# Shaping a nanobody against a MerR family regulator

The surface this nanobody covers is mostly helical, with a small hydrophobic patch of leucine and valine set among glutamates and arginines. It belongs to a MerR family DNA-binding transcriptional regulator from Actinomycetes.

Target sequence: MSSPDAASSPDVASADRDEPTLKVGEVAERVRLSHRTVRYYDDEGLLTAARSAGNYRLYAERDVERLLLIRVLKPLGYTLEEMRELLHLVASLEDPDHRPTDREREELETFTVDVKRRRDRLAEQLAAADDFYASLEGRLG

Starting nanobody: QVQLVESGGGLVQAGGSLRLSCAASGFTVSSNNMYWYRQAPGKEREWVAAIFRVANIIEYADSVKGRFTISRDNAKNTVYLQMNSLKPEDTAVYYCYVGDKGDYWGQGTQVTVSA

Structure prediction before any mutation:
């Protein structure tokens, strides 16, 4: 029996992102994190769609995306609690049954400005590290 | 219907380059995590590269990092794998993959690198 939407919708992939099919090893490989780190973020409540049965955990494509987002946010200096709140906000805004409030839109705007500020600070730190590294190489050479 | 069609494979000398293409239909490549895998004769299929929808994060297997580049062209709904400095060890059938609704694989394209 063929699917009624097999040829008609570019959003087929998003409809399946909540289906838990991935073992911790598969997730860890794709996001370049250790098994322990993936389990840690799951235990801390940052992964929400990966309830497993029995003796192992199963993760969804959404959890891959959450882990990748954590990888971006952590170097920007966000704390675990800040990341939990931000992942919560993103999940609410992606819910097709949820109408974003003016407050949620303002929170997203504030977050966007904050990310830019933190990104700019990292760029400054990188430039300073580059200068220091070049100084050391010059003394060796 | 989700469909992936790989092309661009062939025979090339070690040190050479090839560009693989994965034309997608039934979904938008920019809205999905897209992967390249490869399978050498007698070996298990192994991950090669990914381009993720989150922040366009790109990851490579250690064996190809620095030599291969994944990219996508959203207007053509196509993902590419630029393979430089090819080695005989890169000989394999290369597969495009989208993992969000299960196992949607392309048919594969053969890459053969001669010494």
């Amino acid at each position: 029996m063929s699917s009624p939407d097999a040829a008609s919708s570019p959003d087929v992939a998003s409809a399946d992102r909540d289906e838990p099919t991935l073992k911790v090893g598969e997730v860890a490989e794709r996001v370049r994190l250790s098994h322990r780190t993936v389990r840690y973020y799951d235990d801390e409540g940052l992964l929400t769609a990966a309830r497993s049965a029995g003796n192992y955990r199963l993760y969804a494509e959404r959890d891959v995306e959450r882990l990748l987002l954590i990888r971006v946010l952590k170097p920007l200096g966000y704390t675990l609690e800040e990341m939990r709140e931000l992942l919560h906000l993103v999940a609410s805004l992606e819910d097709p049954d949820h109408r974003p409030t003016d407050r949620e839109r303002e929170e997203l705007e504030t977050f966007t400005v904050d990310v830019k500020r933190r990104r700019d600070r990292l760029a400054e730190q990188l430039a300073a590290a580059d200068d220091f590294y070049a100084s050391l190489e010059g003394r060796l050479g | 219907q989700v469909q992936l069609v790989e092309s661009g494979g062939g025979l090339v000398q070690a040190g050479g380059s090839l560009r693989l293409s994965c034309a997608a239909s039934g979904f938008t490549v920019s809205s999905n995590n897209m992967y390249w895998y490869r399978q050498a004769p007698g070996k298990e299929r192994e991950w090669v590269a990914a381009i993720f929808r989150v922040a366009n994060i790109i990851e490579y297997a250690d064996s190809v990092k620095g030599r291969f580049t994944i990219s996508r062209d959203n207007a053509k709904n196509t993902v590419y794998l630029q393979m430089n400095s090819l080695k005989p060890e890169d000989t394999a059938v290369y597969y495009c993959y989208v993992g969000d609704k299960g196992d949607y694989w392309g048919q594969g394209t053969q890459v053969t690198v001669s010494a």

Every structure and outcome here is computed, and none comes from a measurement. Numbering runs sequentially along each chain, without an antibody numbering scheme. Each step alters the parent sequence, meaning the best design so far, in its binding loops: CDR1, CDR2 and CDR3.

## Step 1: p.Phe27Trp, p.Thr28Phe and p.Tyr35Asn

Problem: What happens when CDR1's aromatic residues are rearranged?

Solution: With p.Phe27Trp, p.Thr28Phe and p.Tyr35Asn, the nanobody is predicted to bind more weakly, so the parent sequence stays. Positions 27 and 28 make no steady contact before or after. Asn35 loses the tyrosine's packing against target Arg30, the pose shifts, and binder Val54 leaves target Leu68. The missing ring is a plausible cause, though it is not isolated.

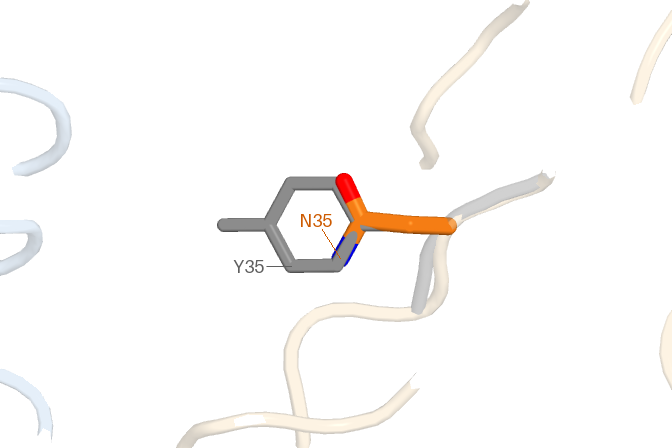
Close-up of p.Tyr35Asn, old binder overlaid on the new pose, with the old side chain gray, the new orange, and no target residue (otherwise blue) near enough to draw. Only one of the repeated predictions is pictured each time, with dashes for its possible hydrogen bonds; the text goes by what most predictions agree on, which may be fewer bonds.

## Step 2: p.Lys101Arg

Problem: Does the type of positive side chain in CDR3 matter?

Solution: After p.Lys101Arg, predicted binding is about the same, and the substitution is not kept. Lysine has no steady partner, and arginine, in a shifted pose, only grazes target Asp16.

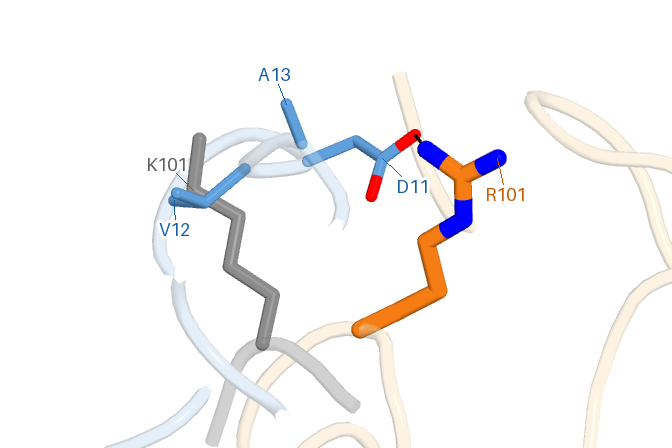
p.Lys101Arg near target Asp11, Val12 and Ala13, with the old binder overlaid on the new pose.

## Step 3: p.Phe52Tyr, p.Asn56Gly and p.Asp100Val

Problem: How do two CDR2 substitutions fare alongside one in CDR3?

Solution: The p.Phe52Tyr, p.Asn56Gly and p.Asp100Val variant is expected to be a weaker binder and is dropped. In the parent sequence, Phe52 rests on target Val64 and Leu68, Asn56 has no steady contact, and Asp100 brushes target Arg17. The variant cannot be placed reliably, leaving the cause open.

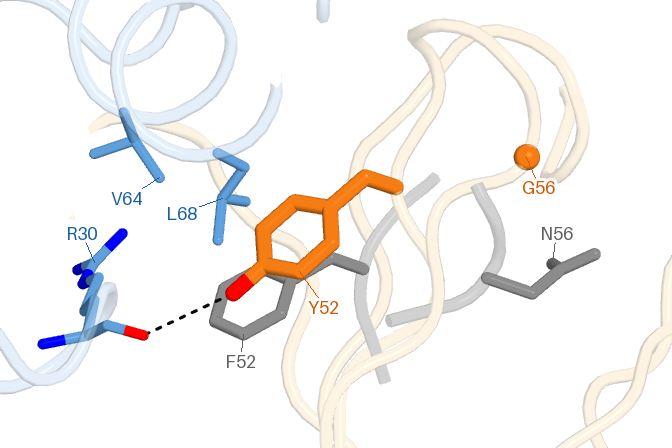
p.Phe52Tyr and p.Asn56Gly with target Arg30, Val64 and Leu68.

## Step 4: p.Gly26Ala, p.Ile57Phe and p.Gly99Ile

Problem: What does extra hydrophobic bulk in each loop do?

Solution: Together, p.Gly26Ala, p.Ile57Phe and p.Gly99Ile give a design predicted to bind more tightly, and all three carry forward. The pose shifts. In CDR2, Phe57 keeps isoleucine's contact with target Leu68 and adds Arg71 and Val72. In CDR3, Ile99 lies against target Asp16, Arg17 and Glu61, where glycine had no steady contact. Position 26 remains unengaged. Burying more surface may help, but no single substitution can claim the gain.

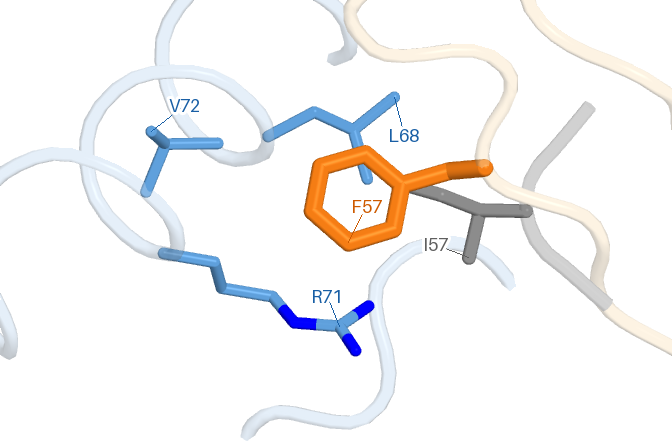
p.Ile57Phe beside target Leu68, Arg71 and Val72.

## Step 5: p.Phe52Gln

Problem: Can a polar amide replace a CDR2 ring?

Solution: The p.Phe52Gln variant is predicted to bind far more weakly and is discarded. No trustworthy pose emerges, but glutamine is probably a poor cover for target Val64 and Leu68, the nonpolar pair beneath the ring.

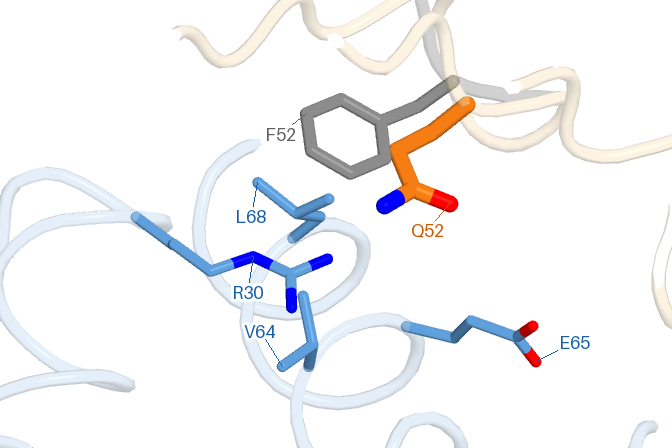
p.Phe52Gln with target Arg30, Val64, Glu65 and Leu68.

## Step 6: p.Val54Phe

Problem: How does a larger side chain fare at CDR2 position 54?

Solution: With p.Val54Phe, a weaker binder is expected, so valine stays. Valine nestles against target Glu65, Leu68 and Leu69; phenylalanine keeps only Leu69 and reaches Glu94. Binder Phe57 also loses target Arg71, and binder Tyr60 loses a backbone hydrogen bond to target Arg32, suggesting that the bulk unsettles neighbouring contacts.

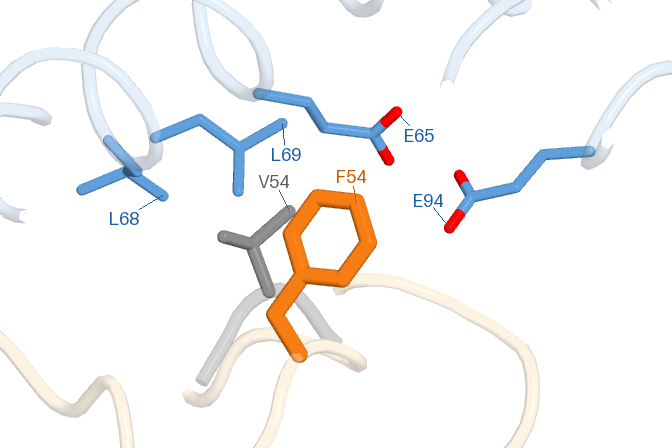
p.Val54Phe among target Glu65, Leu68, Leu69 and Glu94.

## Step 7: p.Val54Ala

Problem: What about a smaller side chain there?

Solution: The p.Val54Ala variant is predicted to bind far more weakly and is set aside. Its placement is uncertain, but alanine presumably cannot fill the space valine occupies between target Glu65, Leu68 and Leu69.

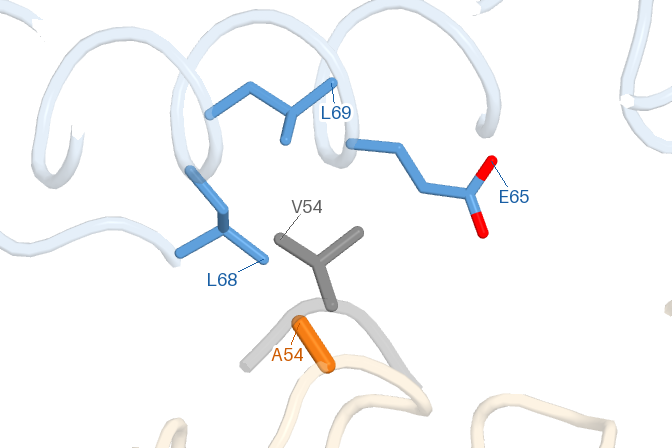
p.Val54Ala overlaid on the earlier pose, with target Glu65, Leu68 and Leu69.

## Step 8: p.Lys101Arg

Problem: How does arginine at 101 behave in the current CDR3?

Solution: This time p.Lys101Arg is expected to give a stronger binder, and it joins the parent sequence. Both side chains merely skim target Ala15 and Asp16, so the contacts do not explain the gain. Comparison with step 2 shows that a substitution's effect can depend on its background.

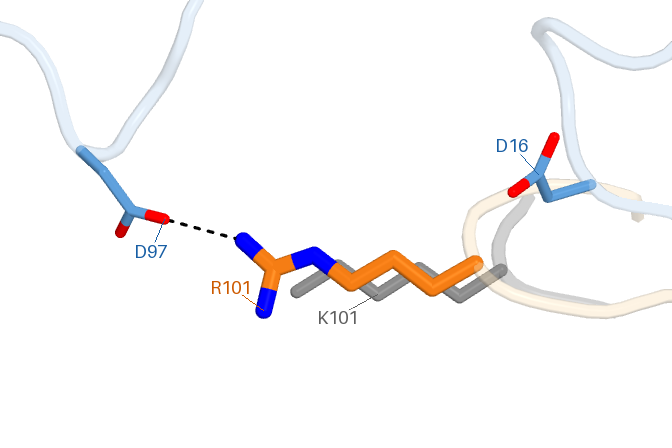
p.Lys101Arg with target Asp16 and Asp97.

## Step 9: p.Tyr35Gly

Problem: What follows from removing a CDR1 side chain altogether?

Solution: With p.Tyr35Gly, the design is predicted to bind far more weakly, and tyrosine is retained. Tyr35 now both presses against target Glu61 and hydrogen-bonds to it. Glycine has no side chain for either job, a likely explanation, although the variant has no dependable pose.

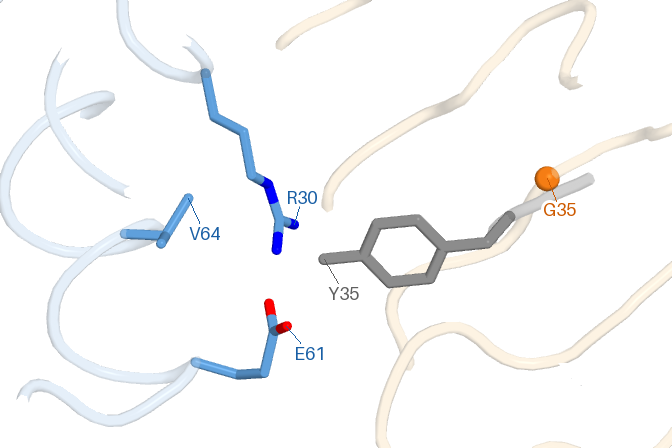
p.Tyr35Gly with target Arg30, Glu61 and Val64.

## Step 10: p.Phe57Ile

Problem: What if CDR2 position 57 returns to isoleucine?

Solution: The p.Phe57Ile variant is predicted to bind more tightly and becomes the parent sequence. Ile57 keeps target Leu68 and gives up Arg71 and Val72, while binder Tyr35 and Phe52 both gain packing against target Arg30. The smaller residue may let those rings settle. This also hints that step 4 owed its gain to another substitution, plausibly Ile99.

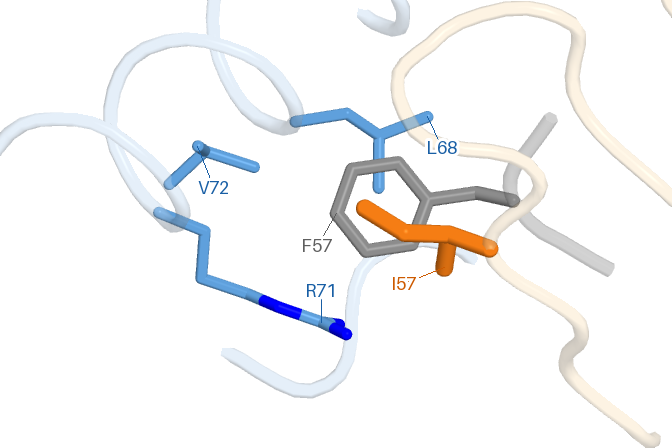
p.Phe57Ile beside target Leu68, Arg71 and Val72.

## Step 11: p.Val54Phe

Problem: Does phenylalanine at 54 behave differently with Ile57 nearby?

Solution: Here p.Val54Phe is expected to make a far weaker binder, and it is dropped. The ring keeps target Glu65 and Leu69 and adds Val90 and Glu94, but again misses Leu68. Packing also disappears between binder Phe52 and target Arg30, and between binder Glu59 and target Arg32. Taken with alanine, this suggests a valine-sized niche.

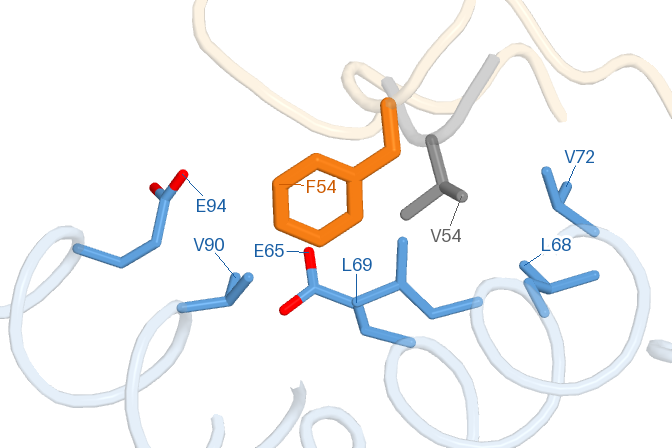
p.Val54Phe among target Glu65, Leu68, Leu69, Val72, Val90 and Glu94.

## Step 12: p.Phe52Tyr

Problem: What does a hydroxyl on this CDR2 ring do by itself?

Solution: Carrying p.Phe52Tyr, the nanobody is predicted to bind more weakly, so phenylalanine remains. Tyrosine still covers target Val64 and Leu68, but trades packing against Arg30 for a hydrogen bond to its backbone. That bond may not repay the lost packing and the cost of taking a hydroxyl out of water.

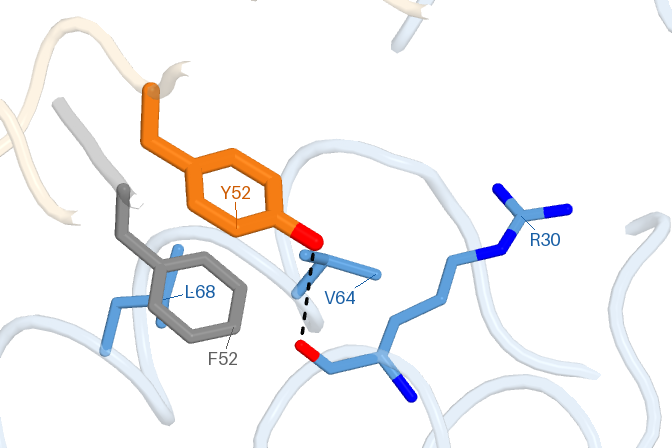
p.Phe52Tyr with target Arg30, Val64 and Leu68.

## Step 13: p.Asn33Gln

Problem: Does the length of a CDR1 amide matter?

Solution: The p.Asn33Gln variant is expected to be a far weaker binder and is not kept. Asparagine hydrogen-bonds to both target Glu61 and Glu65. Glutamine keeps the bond and packing with Glu65 but loses Glu61, perhaps because its extra methylene spoils the bridging geometry.

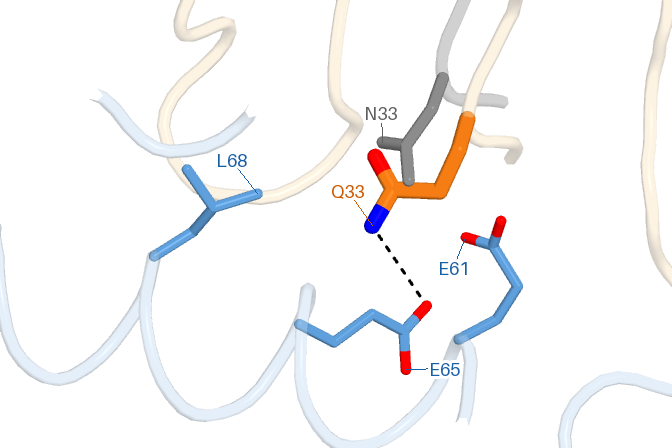
p.Asn33Gln with target Glu61, Glu65 and Leu68.

## Step 14: p.Arg53Leu

Problem: What happens when a CDR2 charge becomes hydrophobic?

Solution: After p.Arg53Leu, the design is predicted to bind far more weakly, and arginine stays. Arg53 forms a salt bridge with target Glu65, apparently worth its closeness to the like-charged target Arg17. Leucine finds no steady partner. Binder Asn33 also loses its bond to target Glu61 and its packing with Glu65, and binder Tyr35 leaves target Arg30, although binder Asp103 gains target Ala15.

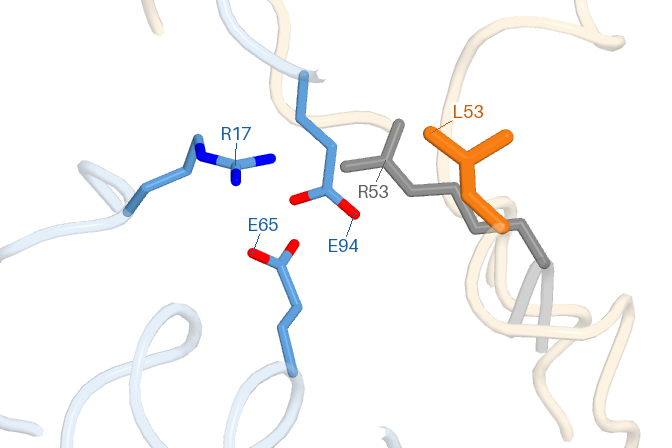
p.Arg53Leu with target Arg17, Glu65 and Glu94.

## Step 15: p.Glu59Asp

Problem: Are the two acidic residues interchangeable at CDR2 position 59?

Solution: A far weaker binder is expected from p.Glu59Asp, which is discarded. Glutamate lies against target Arg32 and forms a salt bridge with target Arg71. Aspartate may be too short to do both, though there is no reliable pose to check.

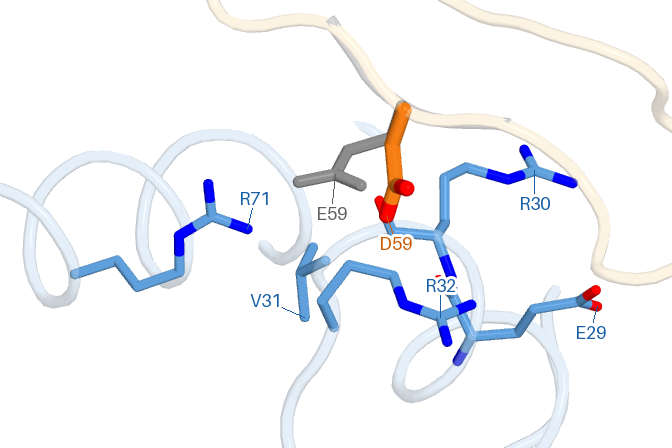
p.Glu59Asp overlaid on the earlier pose, with target Glu29 through Arg32 and Arg71.

## Step 16: p.Arg53His, p.Ile99Asn and p.Asp100Tyr

Problem: How does histidine in CDR2 combine with a reworked CDR3?

Solution: The p.Arg53His, p.Ile99Asn and p.Asp100Tyr variant is predicted to bind far more weakly and is dropped. In a shifted pose, His53 touches and hydrogen-bonds to target Glu65 without the salt bridge. Asn99 keeps target Glu61 but loses Asp16 and Arg17, and Tyr100 lacks aspartate's backbone-to-backbone bond with target Arg17. Any of these losses could contribute.

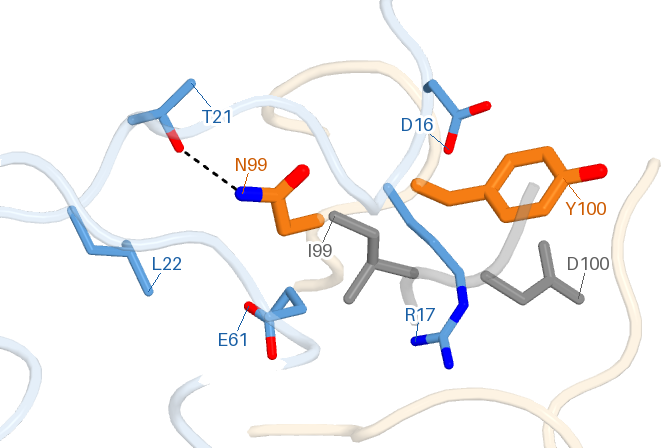
p.Ile99Asn and p.Asp100Tyr with target Asp16, Arg17, Thr21, Leu22 and Glu61.

## Step 17: p.Phe52Val, p.Ala55Thr and p.Asp103Arg

Problem: What comes of branched CDR2 residues plus a CDR3 charge reversal?

Solution: With p.Phe52Val, p.Ala55Thr and p.Asp103Arg, the nanobody is expected to be a far weaker binder, so the parent sequence stands. There, Phe52 contacts target Arg30, Val64 and Leu68, while binder Ala55 grazes target Val72. Binder Asp103 makes a backbone hydrogen bond to target Asp16 despite their like charges. Losing the ring could explain the result, but the variant's placement is unresolved and the effects cannot be separated.

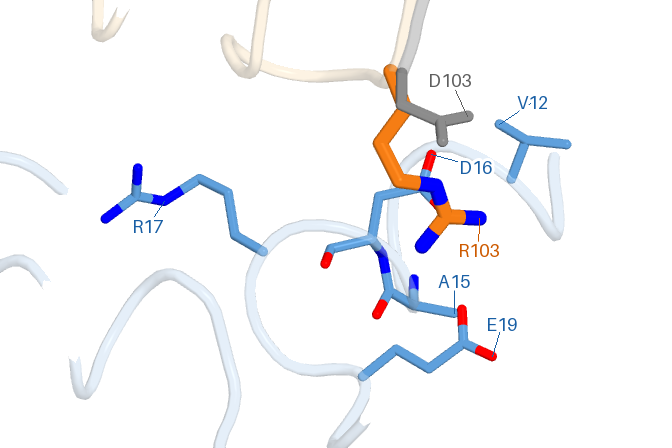
p.Asp103Arg overlaid on the earlier pose, with target Val12, Ala15, Asp16, Arg17 and Glu19.

## The resulting nanobody

The best design is the one from step 10, carrying p.Gly26Ala, p.Gly99Ile and p.Lys101Arg. It is predicted to bind far more tightly than the start, with a confidently modelled interface.

Final sequence: QVQLVESGGGLVQAGGSLRLSCAASAFTVSSNNMYWYRQAPGKEREWVAAIFRVANIIEYADSVKGRFTISRDNAKNTVYLQMNSLKPEDTAVYYCYVIDRGDYWGQGTQVTVSA

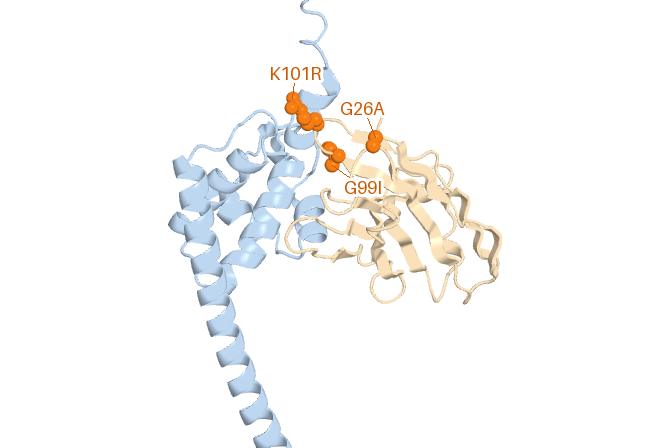
The final complex, with the target pale blue, the binder pale orange, and side chains that differ from the start as orange spheres.

## What this target wants from a binder

The predictions favor closely fitted hydrophobic residues over target Val64, Leu68 and Leu69. In the binder's CDR2, that means phenylalanine at 52, valine at 54, and isoleucine rather than phenylalanine at 57.

Around that patch, they favor polar groups with a particular reach. Binder Asn33 bridges target Glu61 and Glu65, and binder Tyr35 engages target Arg30 and Glu61. Binder Arg53 and Glu59 form salt bridges with target Glu65 and Arg71, respectively.

The favored CDR3 has hydrophobic Ile99 against target Asp16, Arg17 and Glu61, and arginine at 101. In the final model, binder residues 100, 101 and 103 make backbone hydrogen bonds to target Arg17, Ala13 and Asp16, respectively. Framework residues Tyr37, Trp47 and Asp62, never varied, meet the target's Glu29 to Arg32 stretch.

The predictions argue against adding polarity at binder position 52, resizing 54, stripping the side chain from 35 or making 53 hydrophobic. Even conservative substitutions deserve caution: one methylene more at 33, or one fewer at 59, is predicted to weaken binding greatly.